In a loop of the target, just ahead of a β-strand, sits a glutamate that several binder side chains converge on, and it gives this site its character. The target is a thioesterase domain-containing protein from Arhodomonas, and the sequence used may be only one domain of it. Enzymes of this family typically hydrolyse thioester bonds. The binder is an 88-residue minibinder that presents two of its helices to the site.

Target sequence: MLTASALQARFNNLIPLSRAMEVLVTRLDEAGLELTAPLYANHNHTGTGFVGSLYSLACLAGWGWLYALTRGAGIEPQLVLADGQIHYHRPCDDELHAVLDVPADLADTVMATLGRRRRARAELTVYLPGAERPAATFSGRFVALP
Starting binder sequence: DDDDDDDEDNEEFRAELEEAVEKIEGLPVKEAIKAFADFLGSKSSDELQDYKNQAEVLLFIADSSEDGEETAFRMLIRLARIIARRYR

The two are predicted to dock like this:
């Protein structure tokens, strides 16, 4: 698995929108990934978190974890988001956070499937916390194509 | 009680971190990034070494566009805040 700093470099070099959002990787391991982005670069017309930025940050979390897992193992599957859904619970009025925690066996399952040269599917849930309660919840179906 | 020992170590680091942040706020952006990375690199923790590497990534951002230095500096300060919260 890539380090957090290596994934940060990949975001900055490969995804120009992540630079505009000023995304930072704050945790990365086999159990998940955490990202942050500042409100001042990601606010809407009323000063709360722009819903498009919340969605994009969640997509970056799911894609970023799979990217770090597979590239860290020396393989380069094509990674796609096949389907994504977000529920917005309340306005985000502070820093944007995306928290991805994955099932303990998912990393091994994905890698074993790719080792058989088959497409691996990962259904990932990303939590976007607010000050006291979640601002949004994202669910996505990601596919890794060998 | 183990938390009390950690609090003492973190308190000392937080003071050093605050001083490092004050120092870099008066520097040109690339010098600020290098100075902050050197500060983190002086520590023995693997976690702080990954933060050092993350700060060094900001040098590439500084050169990536016309506004790159301003963006890199804002991200450097946010990284420092993340570290401060981690070691509060």

That glutamate is E22. Around it lie the target's strand residues L24, V25, T26, T36 and A37, the loop residues P38 and E95, and Y40 on a helix. Further along, the target offers a more polar helical face: S5, Q8, A9, N12 and N13. In the starting design, binder helix 5 covered the first region, with T71, R74, M75, R78 and I82 all making contacts. Binder helix 4 covered the second, through D50, Q54, V57 and I61. Everything that follows was computed, structures and verdicts alike; a prediction model's view of the interface, not a laboratory assay, decided whether each mutant counted as better or worse.

The first mutant carried R to K at position 74. R74, on binder helix 5, formed a salt bridge with target E22 and packed against target Y40. The mutation brought a predicted loss, so the starting design remained the working design. K74 still lay against Y40, but its salt bridge with E22 was gone from the model. Both side chains are positively charged, so charge alone was apparently not enough; arginine's larger charged group probably suits this pairing better.

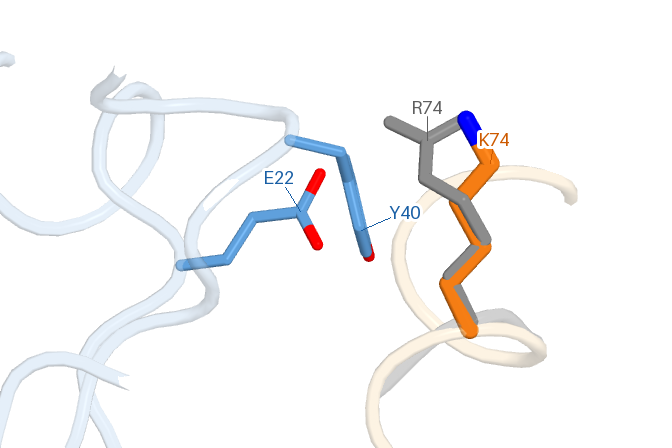
Close-up of R74K with target residues E22 and Y40; the old side chain is gray, the new one orange and the target blue. The close-ups each come from a single predicted structure, whose polar contacts are dashed; the discussion ignores those that don't recur across predictions.

The second mutant had D to L at position 50. D50, on binder helix 4, hydrogen-bonded to target S5. Predicted affinity was much lower, and the working design stayed as it was. The model could not settle on a position for L50. A likely reason is that a greasy side chain cannot replace the hydrogen bond that the acid made to a serine.

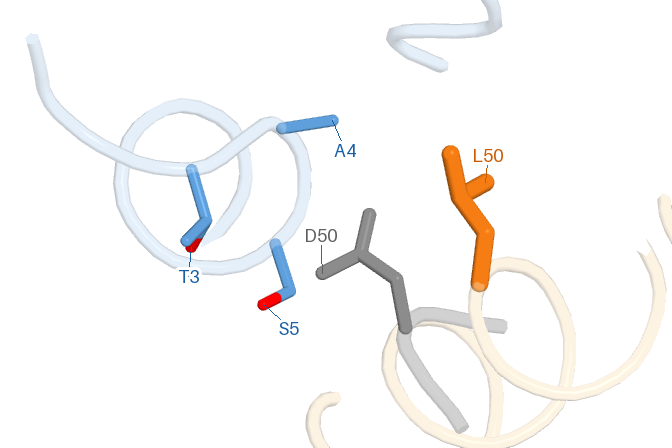
Close-up of D50L on the binder, with target residues T3, A4 and S5.

Next came R to Q at position 78, on binder helix 5. R78 was the busiest residue in the interface: it formed a salt bridge with target E95, hydrogen-bonded to T36 and to the backbone of E22, and packed against L24, A37 and P38. This mutant was predicted to bind far worse and was set aside. Q78 had no dependable placement in the model. Glutamine is shorter and uncharged, so it could not have kept the salt bridge with E95, which probably accounts for part of the loss.

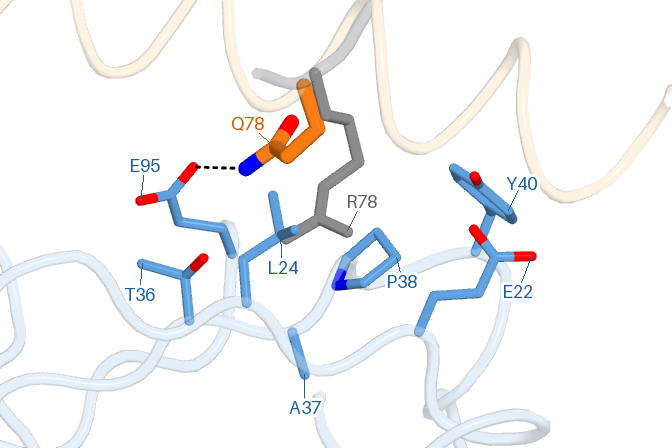
Close-up of R78Q, with target residues E22, L24, T36, A37, P38, Y40 and E95.

Q to N at position 54 followed. From binder helix 4, Q54 hydrogen-bonded to target Q8, packed against it, and hydrogen-bonded to the backbone of V25. The mutation was expected to hurt badly, and the working design did not change. The modelled position of N54 was too uncertain to read contacts from. Asparagine carries the same amide on a shorter side chain, so lost reach is the likeliest explanation.

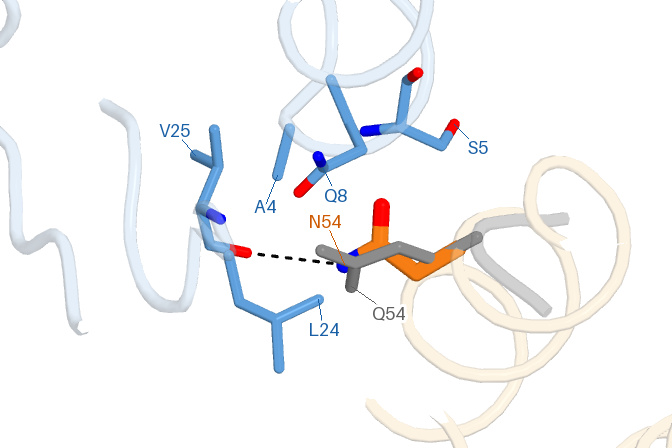
Close-up of Q54N, with target residues A4, S5, Q8, L24 and V25.

The same Q to N at position 54 was then paired with S to T at position 64, also on helix 4. Q54 had the contacts just described, while S64 made no steady contact with the target. The pair gave another large predicted loss and was not kept. Neither N54 nor T64 was placed reliably. The shortened side chain at position 54 may again be responsible, but the effect of T64 cannot be separated from it.

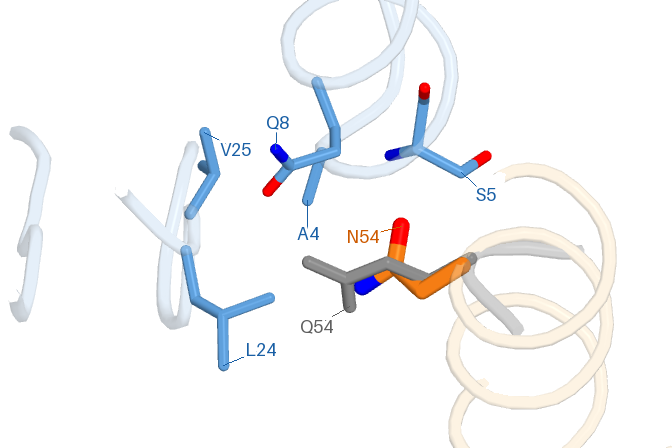
Close-up of Q54N from the mutant that also carried S64T, with target residues A4, S5, Q8, L24 and V25.

The next mutant had I to A at position 82, on binder helix 5, where I82 packed against target L24 and T26. Predicted affinity was essentially unchanged, and the mutation was not carried forward. A82 still met T26 but no longer L24, and M75 also lost its contact with L24. In exchange, L79 now packed against L24, D50 hydrogen-bonded to the backbone of A4, and Y51 to the backbone of T26. These new contacts may have offset the smaller hydrophobic surface.

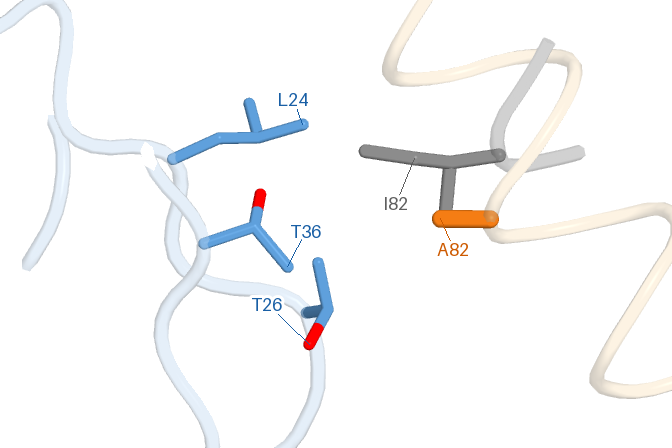
Close-up of I82A, with target residues L24, T26 and T36.

Position 50 came up again, this time as D to G. As before, the residue being replaced was the aspartate that hydrogen-bonded to target S5. The mutant was predicted to bind worse, and the working design held. G50 was not confidently positioned, and with no side chain at all it had nothing with which to replace that hydrogen bond.

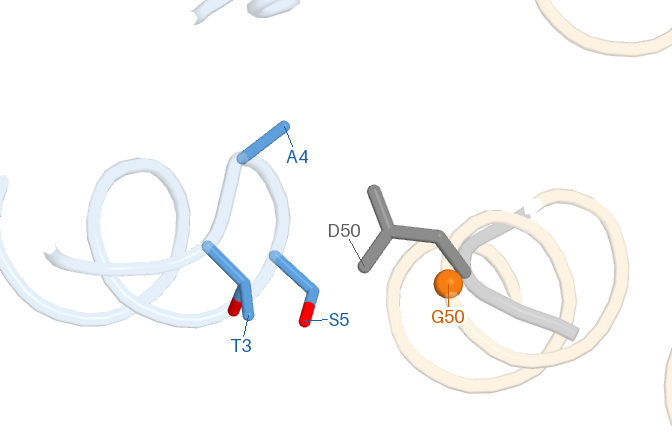
Close-up of D50G, with target residues T3, A4 and S5.

At position 71, on binder helix 5, the mutation was T to Q. T71 packed against target E22 and did little else. Here there was a predicted gain, and T71Q became part of the working design. Q71 kept its packing against E22 and added a hydrogen bond to the backbone of target R19. The longer polar side chain probably gave the binder a reach that threonine lacked.

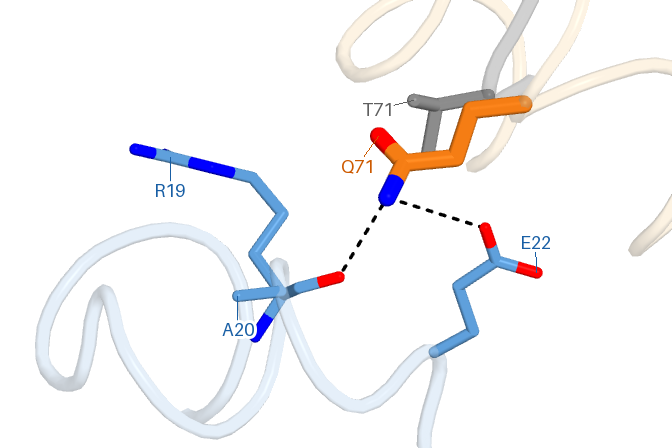
Close-up of T71Q, with target residues R19, A20 and E22.

L to V at position 79 was tried on this updated design. L79, on binder helix 5, sat at the fringe of the interface and made only marginal contact with target L24. The mutation was expected to hurt, and it was dropped. V79 actually packed against L24 more firmly, yet Q54 lost both its hydrogen bond to target Q8 and its packing there. The contacts do not show how a change on one helix disturbed a residue on the other.

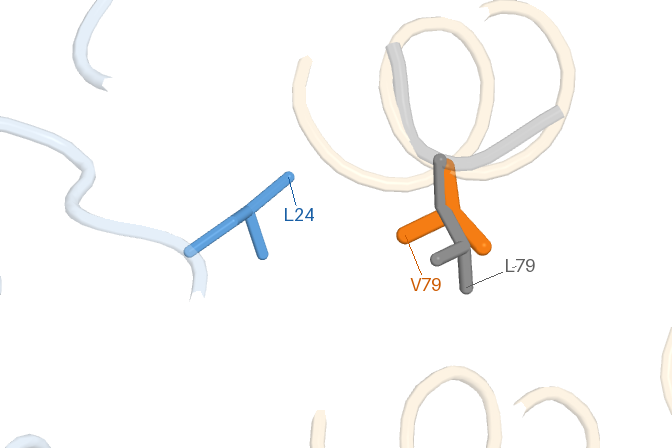
Close-up of L79V, with target residue L24.

M to G at position 75 was next. M75, on binder helix 5, packed against target E22 and L24. The result was a large predicted loss, and the working design was kept. The model gave no trustworthy position for G75. Removing the whole hydrophobic side chain most likely left L24 without a partner at this point.

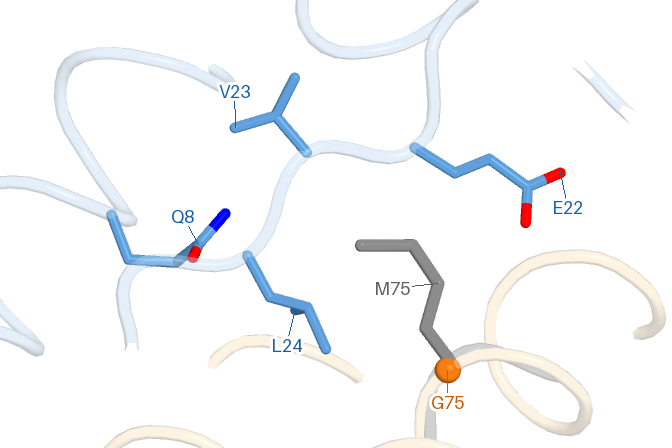
Close-up of M75G, with target residues Q8, E22, V23 and L24.

On binder helix 4, N53 was changed to Q. N53 came near target S5 without making firm contact. Predicted affinity was lower, so the mutation went no further. Q53 did form a hydrogen bond to S5, but Q54 beside it lost its hydrogen bond and packing with target Q8. The longer side chain may have gained one polar contact at the expense of its neighbour's.

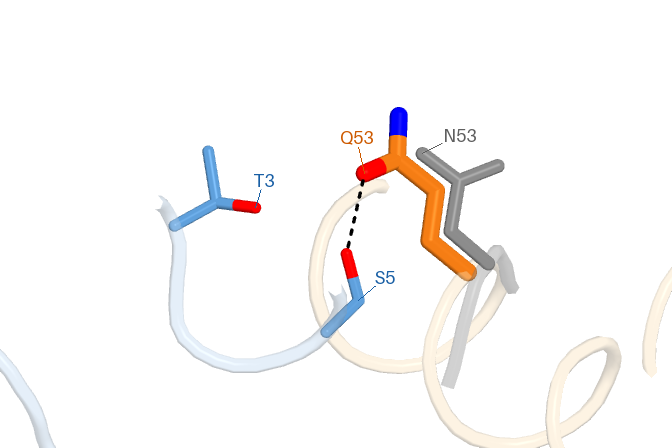
Close-up of N53Q, with target residues T3 and S5.

Two mutations then came together: D to L at position 50 and M to H at position 75. D50 hydrogen-bonded to target S5, and M75 packed against E22 and L24. The double mutant was predicted to bind far worse, leaving the working design untouched. Neither new side chain had a clear position. D50L had already been damaging alone, so this mutant says little about histidine at position 75.

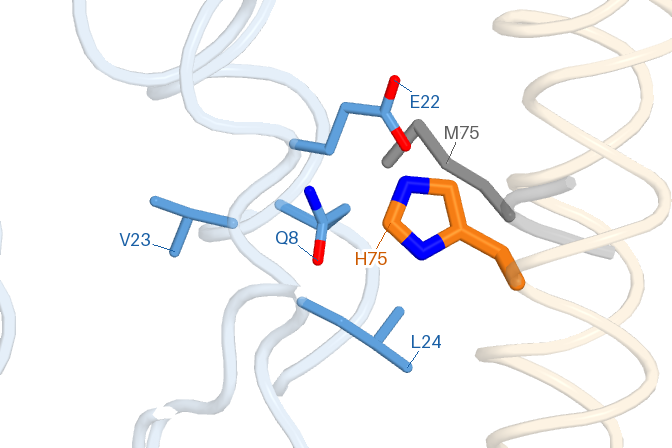
Close-up of M75H from the mutant that also carried D50L, with target residues Q8, E22, V23 and L24.

Another pair combined V to F at position 57, on helix 4, with I to L at position 82, on helix 5. V57 packed against target A9; I82 packed against L24 and T26. Together they gave a predicted loss and were not adopted. F57 spread over A9, N12 and N13, and S64 gained a hydrogen bond to R19, but L82 kept only T26 and Q54 lost its contacts with Q8. The bulk of phenylalanine may have crowded this face, though the pair does not reveal which mutation did the harm.

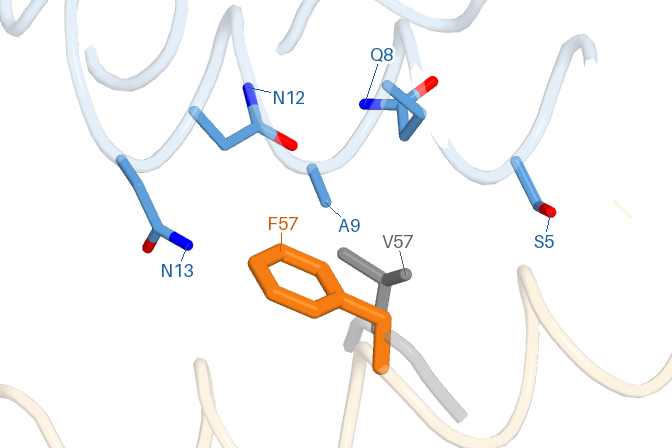
Close-up of V57F from the mutant that also carried I82L, with target residues S5, Q8, A9, N12 and N13.

D to N at position 50 was the subtlest change tried there, since the two side chains are nearly the same size. D50 again supplied the hydrogen bond to target S5. Even so, the mutant was predicted to bind much worse and was discarded. N50 made no steady contact with the target, and Q54 lost its contacts with Q8. Because size barely changed, the aspartate's negative charge is the likelier requirement.

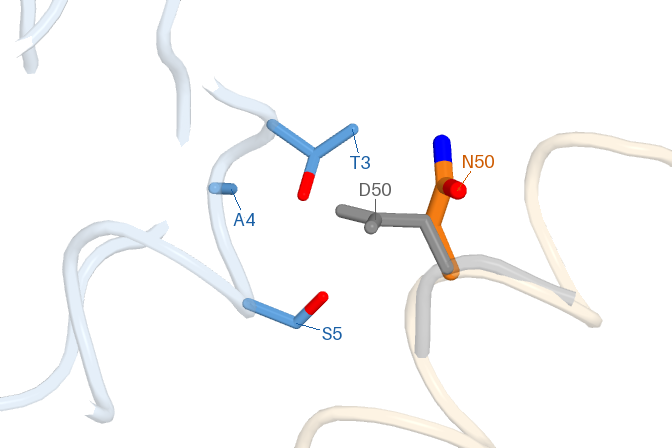
Close-up of D50N, with target residues T3, A4 and S5.

I to V at position 61 trimmed a hydrophobic residue on binder helix 4 that packed against target N12. The mutant was predicted to bind better and became the working design. V61 kept the contact with N12, while V57 now also packed against N12 and S64 against R19. The slightly smaller side chain perhaps let the neighbouring residues sit closer.

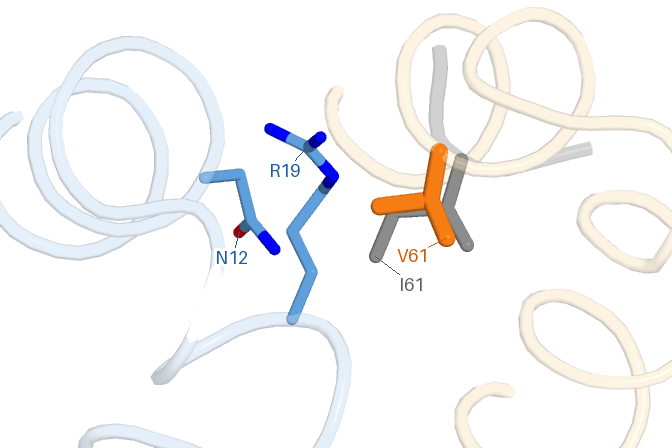
Close-up of I61V, with target residues N12 and R19.

The last mutant paired E to I at position 8, in a binder loop, with E to K at position 25, on helix 2. Neither glutamate made steady contact with the target. The pair was expected to help, and both mutations were carried forward. I8 and K25 did not touch the target either, so the contacts do not explain the gain, and neither mutation can be credited on its own.

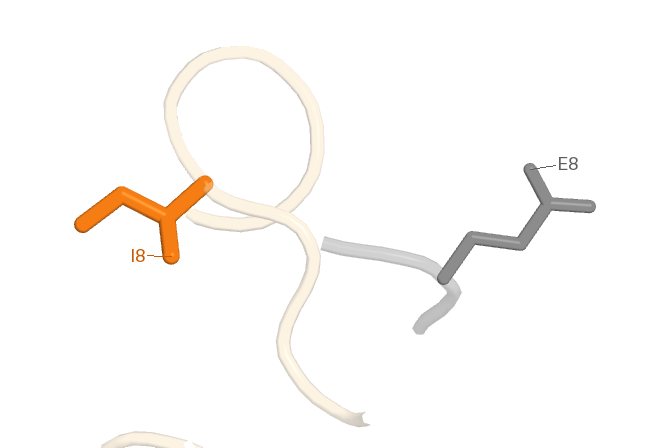
Close-up of E8I from the mutant that also carried E25K, with the old binder laid onto the new pose and no target residue close enough to be drawn.

That mutant was the best design overall, with a large predicted gain over the start. It combined T71Q, I61V, E8I and E25K.

Final binder sequence: DDDDDDDIDNEEFRAELEEAVEKIKGLPVKEAIKAFADFLGSKSSDELQDYKNQAEVLLFVADSSEDGEEQAFRMLIRLARIIARRYR

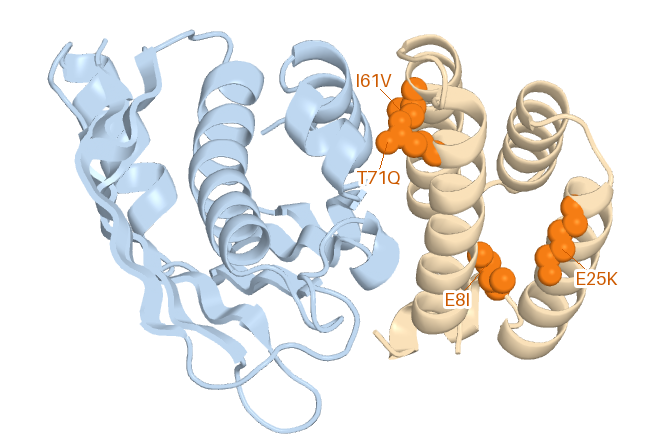
The whole final complex, with the target in pale blue, the binder in pale orange, and the side chains that differ from the start shown as orange spheres.

What the predictions favor for this target is a binder with two well-matched helices. Around E22 and E95, helix 5 should keep arginine at 74 and 78: lysine at 74 was weaker, and uncharged glutamine at 78 much weaker. Position 75 needs a side chain with hydrophobic bulk for L24; glycine failed there, while histidine was tested only beside a harmful partner. At 71, a longer polar residue such as glutamine is preferred to threonine because it can also reach the backbone at R19. Position 82 is more forgiving, since alanine was roughly neutral.

On helix 4, position 50 calls for aspartate near S5, as leucine, glycine and asparagine all lowered predicted affinity. Position 54 calls for glutamine, long enough to serve both Q8 and the backbone of V25. Valine suits 61, beside N12. Phenylalanine at 57 is doubtful, but it was tried only together with I82L.

The main thing to avoid is winning a new contact at the expense of Q54. Q53, V79 and the F57 and L82 pair each gained contacts with the target, yet in all three mutants Q54 let go of Q8 and predicted affinity fell. Positions away from the interface deserve attention too, although the gain from I8 and K25 together remains unexplained.